# Design review: a minibinder for a Sulfolobus plasmid protein

The target is the conserved conjugative plasmid protein of Sulfolobus acidocaldarius.

Target sequence: MTPPTPSSSNNNIMNSILVRSEKIAKMLLRLVQGPALARELAQLINTTSNEVYPRLERYIFKGLIQKARTINRLNIYSLTEKGKQLLFLSKGSDFEEVVKKAEKKLGRNLDEEEKEVLRVFYEEKGYIEASSTESVAEKVYYKLKGKVKLYRIEQILDDLTSNHIIFGFRPNKRSLVMKAKLDRDLLH

Starting binder sequence: SNPTIKQWKMLIKGVKLDMDEVRADLAEPEFQSETEIIELKQELANLQIELDFFQQKLAEKQAQ

All structures and changes in binding described here are computed predictions, not laboratory observations.

## 1. Phe53 to Tyr

Mutating Phe53 to Tyr, in the binder's second helix, is predicted to be harmless. Phenylalanine rests against target Pro3 and Pro4, while tyrosine finds no lasting partner, suggesting that this contact matters little. The starting design remains the reference, the best design so far.

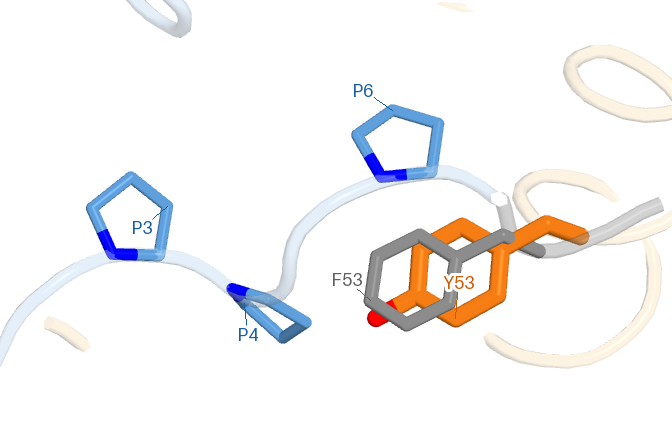
Binder Phe53 (gray) to Tyr (orange), with target Pro3, Pro4 and Pro6 (blue). Here and below, any dashes link polar atoms that lie close in one sampled model; only those that persist from model to model count as bonds in the text.

## 2. Leu11 to Ala

Leu11 to Ala, in the first helix, leaves predicted affinity about level. Alanine still meets target Glu57 and Phe61 but no longer reaches Arg58. New contacts from binder Pro3 and Gln7 to the same patch may compensate. Leucine stays.

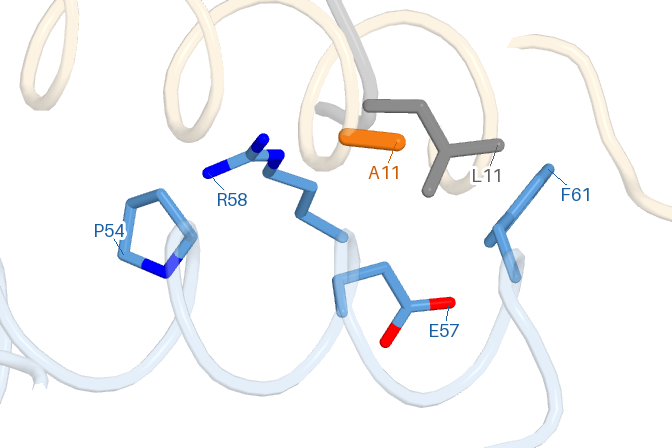
Leu11 to Ala, with target Pro54, Glu57, Arg58 and Phe61.

## 3. Glu36 to Arg

Glu36 to Arg, in the second helix, is predicted to be neutral. A salt bridge to target Lys181 gives way to hydrogen bonds with the target backbone at Val19 and Arg20, and the nearby like charge is now target Arg184 instead of Asp183. These trades may cancel, and the mutation is not kept.

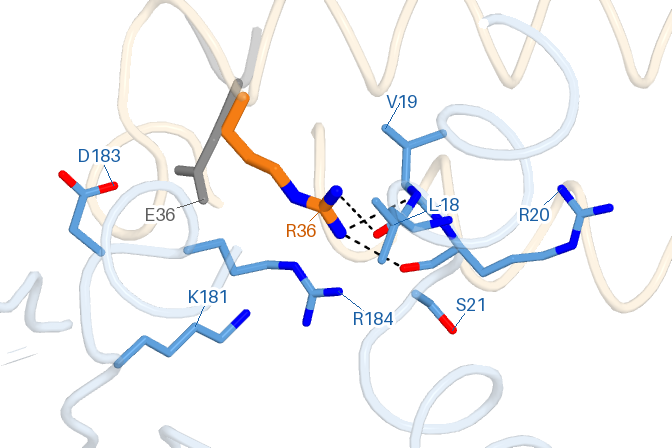
Glu36 to Arg, with target Val19, Arg20, Lys181, Asp183 and Arg184.

## 4. Val15 to Ala

Val15 to Ala, in the first helix, brings a large predicted gain. Valine presses against target Arg58, which alanine only grazes. Binder Asp18 gains contact with target Ile24 and a hydrogen bond to Tyr59, while binder Glu21 trades its bond to target Ser21 for contact with Lys23. The smaller side chain probably lets the helix settle better. This variant becomes the reference.

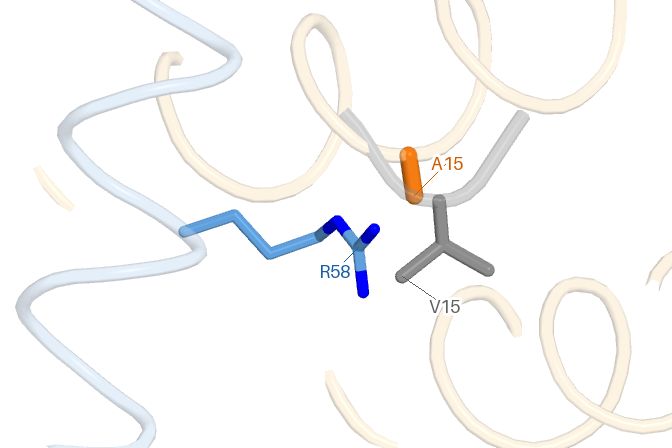
Val15 to Ala, with target Arg58.

## 5. Asp18 to Trp

With Asp18 to Trp, in the first helix, predicted affinity falls sharply. Aspartate forms salt bridges with target Arg55 and Arg58 and a hydrogen bond with Tyr59. Tryptophan lies against target Ile24, Arg55 and Tyr59 without those bonds, and the binder shifts. Bulk appears a poor substitute for negative charge here.

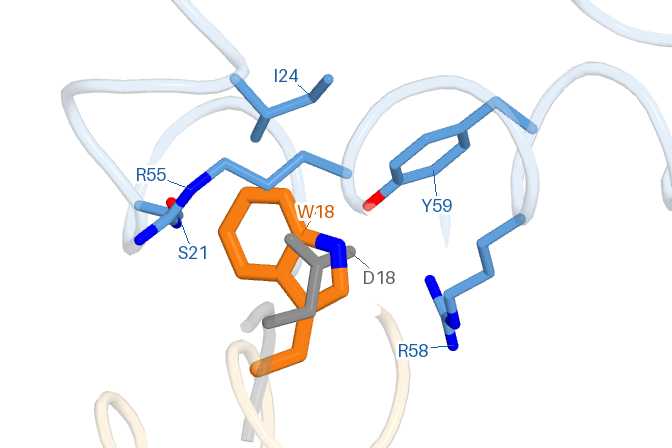
Asp18 to Trp, with target Ile24, Arg55, Arg58 and Tyr59.

## 6. Glu50 to Trp

Glu50 to Trp, in the second helix, is predicted to be very harmful. Glutamate pairs with target Arg58 and Lys62 and touches Ile13 and Met14. With tryptophan, the binder cannot be placed confidently. Lost charge, added bulk or both could be responsible.

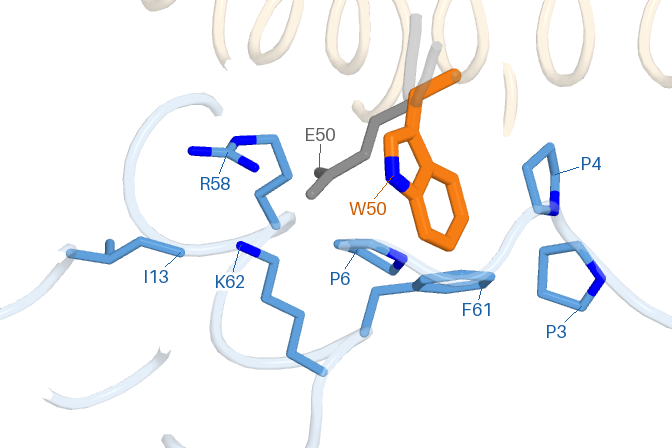
Glu50 to Trp, with target Ile13, Arg58, Phe61 and Lys62.

## 7. Glu50 to Leu

Glu50 to Leu gives a large predicted loss, again without a reliable binding arrangement. Leucine is close to glutamate in size but cannot form salt bridges with target Arg58 and Lys62, which points to charge more than crowding.

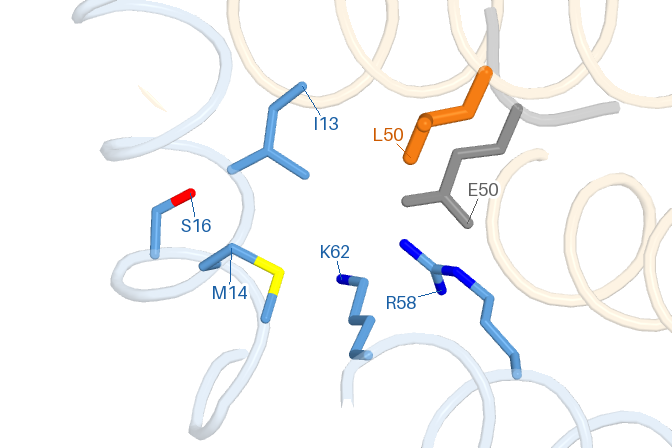
Glu50 to Leu, with target Ile13, Met14, Arg58 and Lys62.

## 8. Asp25 to Gly

Asp25 to Gly, late in the first helix, greatly lowers predicted affinity. Aspartate hydrogen-bonds to target Ser21 and the backbone of Glu22, despite that residue's like charge. Glycine holds no stable contact, the binder moves, and its Asp18 loses target Ile24 and Tyr59. The missing bonds likely matter, and glycine may also loosen the helix.

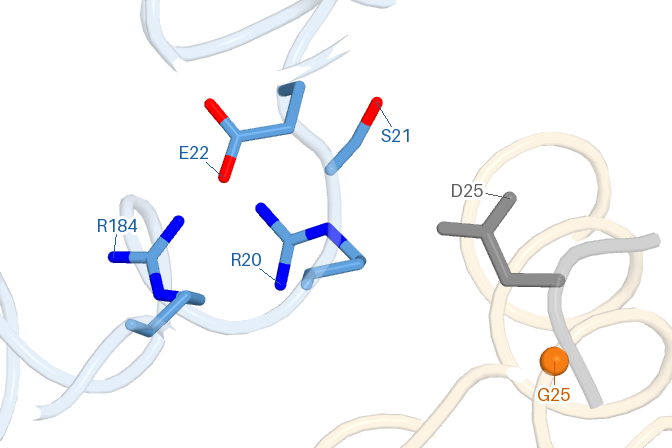
Asp25 to Gly, with target Arg20, Ser21, Glu22 and Arg184.

## 9. Ala15 to Ile

Ala15 to Ile is predicted to be strongly harmful. Isoleucine restores packing against target Arg58, but the binder shifts and its Asp18 loses the contacts with target Ile24 and Tyr59 that came with alanine. Valine and isoleucine together suggest that a larger, branched side chain obstructs the fit.

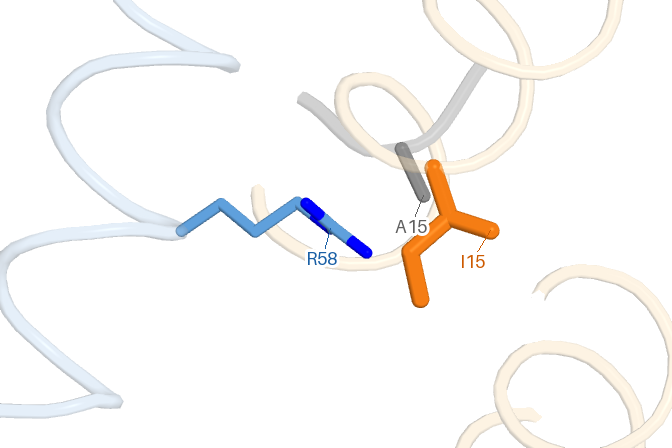
Ala15 to Ile, with target Arg58.

## 10. Gly14 to Val

Gly14 to Val, in the first helix, produces a large predicted loss. Glycine lightly brushes target Pro54, Arg55 and Arg58, and valine yields no dependable model of the complex. There may be too little room for its side chain.

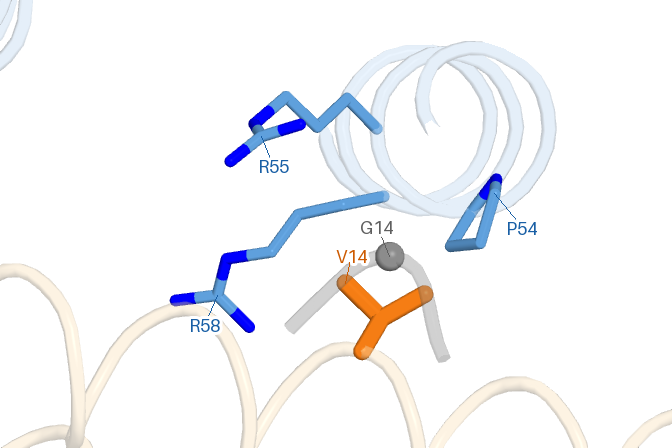
Gly14 to Val, with target Pro54, Arg55 and Arg58.

## 11. Phe54 to Val

After Phe54 to Val, in the second helix, predicted affinity falls steeply. The ring lies against target Arg58 and Phe61, whereas valine makes no consistent contact. It is probably too short to reach this patch.

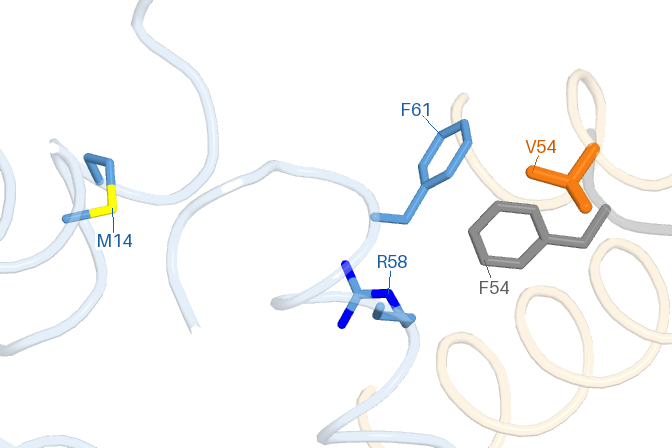
Phe54 to Val, with target Met14, Arg58 and Phe61.

## 12. Glu30 to Gln

Glu30 to Gln, in the loop between the helices, is predicted to be very harmful. Both residues only skim target Phe167 and Gly168, so local contacts do not explain the result. Farther away, binder Asp18 loses its bond to target Tyr59, and binder Glu21 loses target Lys23 and Ile24.

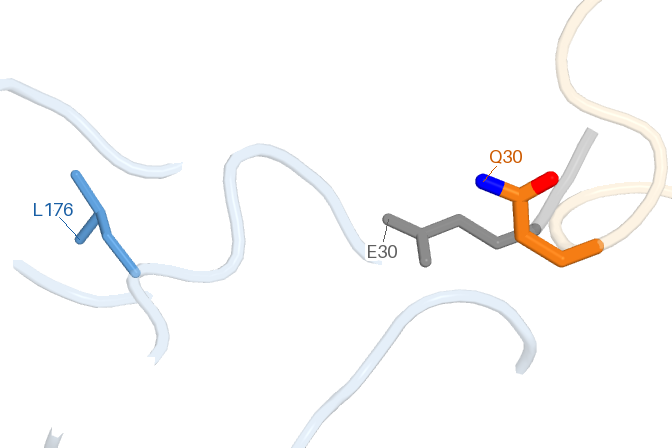
Glu30 to Gln, with target Leu176.

## 13. Phe54 to Tyr

Phe54 to Tyr is predicted to be harmless. Tyrosine preserves the packing against target Arg58 and Phe61 that valine loses, suggesting that either aromatic ring suits this surface. The reference keeps phenylalanine.

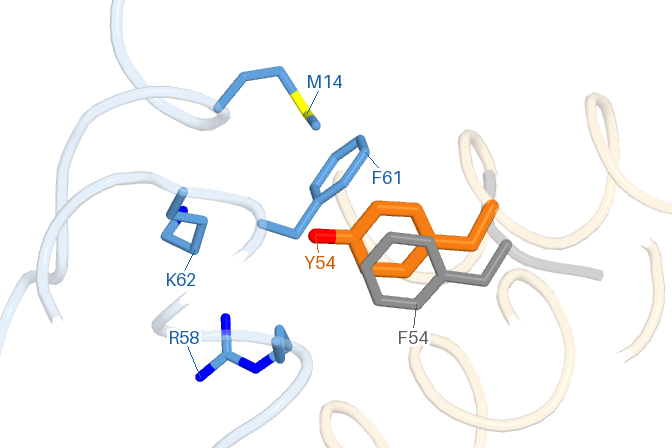
Phe54 to Tyr, with target Met14, Arg58, Phe61 and Lys62.

## 14. Leu40 to Glu

Leu40 to Glu, in the second helix, carries a large predicted loss. Leucine touches target Arg20 and Ser21, while glutamate retains only Arg20 and forms no salt bridge with it. Binder Asp18 also loses target Ile24 and Tyr59. Despite the neighboring arginine, this site seems to prefer nonpolar packing.

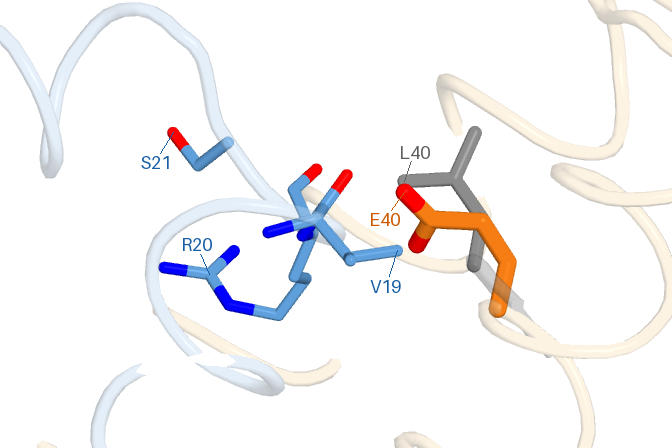
Leu40 to Glu, with target Val19, Arg20 and Ser21.

## 15. Phe53 to Met

With Phe53 to Met, predicted affinity rises. In the reference, phenylalanine touches target Met14. Methionine has no persistent target contact, and binder Glu50 also loses Met14, so the contacts do not explain the gain. This variant, carrying Ala15 and Met53, becomes the reference.

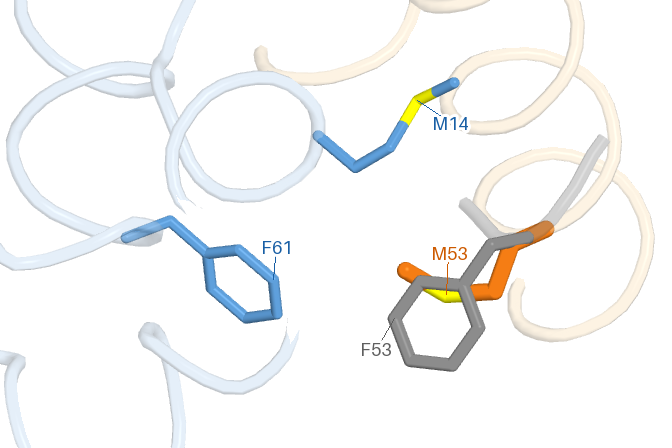
Phe53 to Met, with target Met14 and Phe61.

## 16. Glu50 to Asn

Glu50 to Asn is predicted to be highly harmful, and the binder's placement becomes uncertain. Shorter and uncharged, asparagine cannot reproduce the salt bridges to target Arg58 and Lys62. Alongside tryptophan and leucine, it suggests that neither packing nor polarity replaces glutamate's charge.

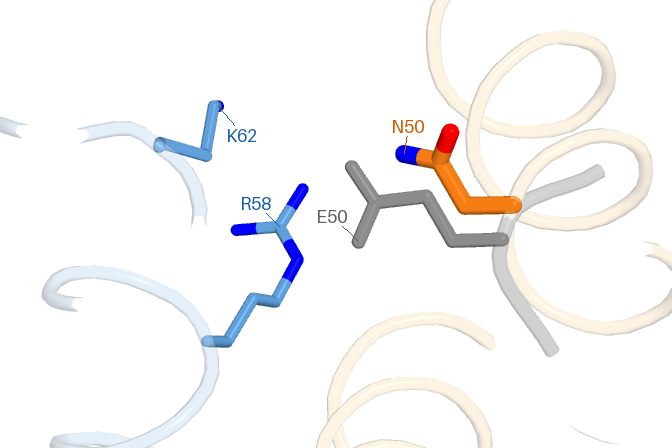
Glu50 to Asn, with target Arg58 and Lys62.

## 17. Glu43 to Met

Glu43 to Met, in the second helix, results in a large predicted loss. Glutamate touches target Val19 and hydrogen-bonds to the backbone of Arg20 and Ser21. Methionine instead rests on target Ser16 and Ile17, and binder Asp18 loses target Ile24 and Tyr59. The backbone bonds may help hold the target loop in a favorable position.

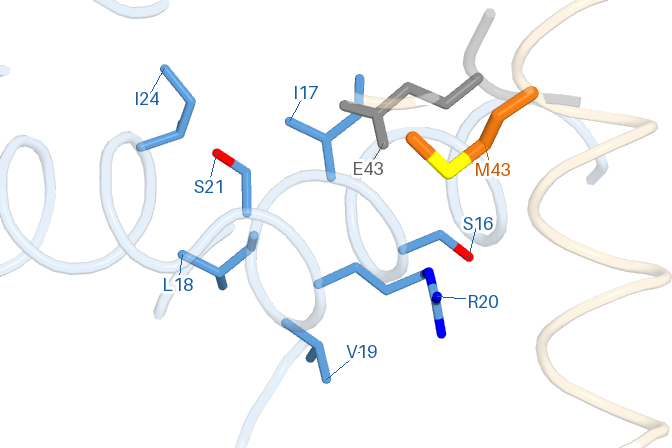
Glu43 to Met, with target Ser16, Ile17, Val19, Arg20 and Ser21.

## 18. Lys13 to Val

With Lys13 to Val, in the first helix, predicted affinity falls a long way. Both residues contact target Pro54, leaving no clear local explanation. Binder Met10 moves from target Pro54 to Tyr53, and binder Asp18 loses its bond to target Tyr59. Valine's weaker preference for helices may contribute.

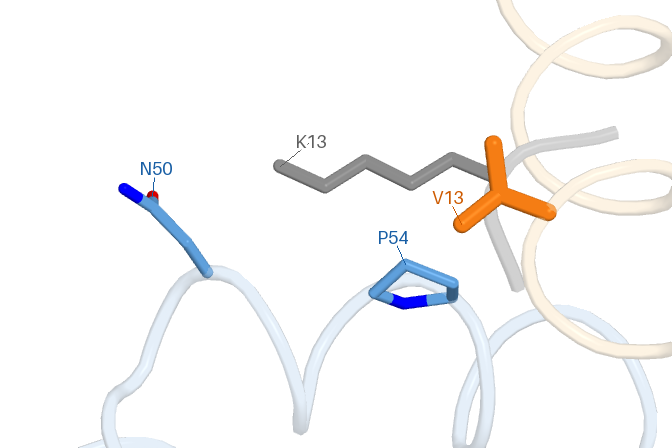
Lys13 to Val, with target Asn50 and Pro54.

## Final design

The best design combines Val15 to Ala with Phe53 to Met. It shows a large predicted gain over the start, with a confidently modelled interface.

Final binder sequence: SNPTIKQWKMLIKGAKLDMDEVRADLAEPEFQSETEIIELKQELANLQIELDMFQQKLAEKQAQ

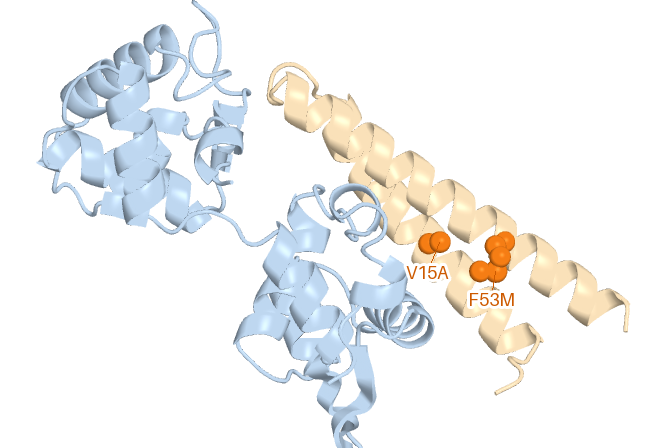
The final complex, with the target pale blue, the binder pale orange and the changed side chains, Ala15 and Met53, as orange spheres.

## What this target wants from a binder

The predictions favor acidic side chains facing the target's basic helix: binder Asp18 against target Arg55 and Arg58, and binder Glu50 against target Arg58 and Lys62. Close by, they favor small residues at binder positions 14 and 15 and an aromatic ring at 54. The bond from binder Asp18 to target Tyr59 disappears in many poorer variants and may signal a good fit.

Around target Val19 to Glu22, the predictions favor hydrogen-bond acceptors at binder Asp25 and Glu43, with nonpolar Leu40 alongside. Binder Lys13, Glu30 and Met53 are also preferred, for unclear reasons, while positions 11 and 36 each tolerate the one mutation tried in the starting design.

The changes to avoid, on these predictions, are neutralizing binder positions 18, 25, 30, 43 or 50, placing branched side chains at 13, 14 or 15, making 40 acidic, and replacing the ring at 54 with a short side chain.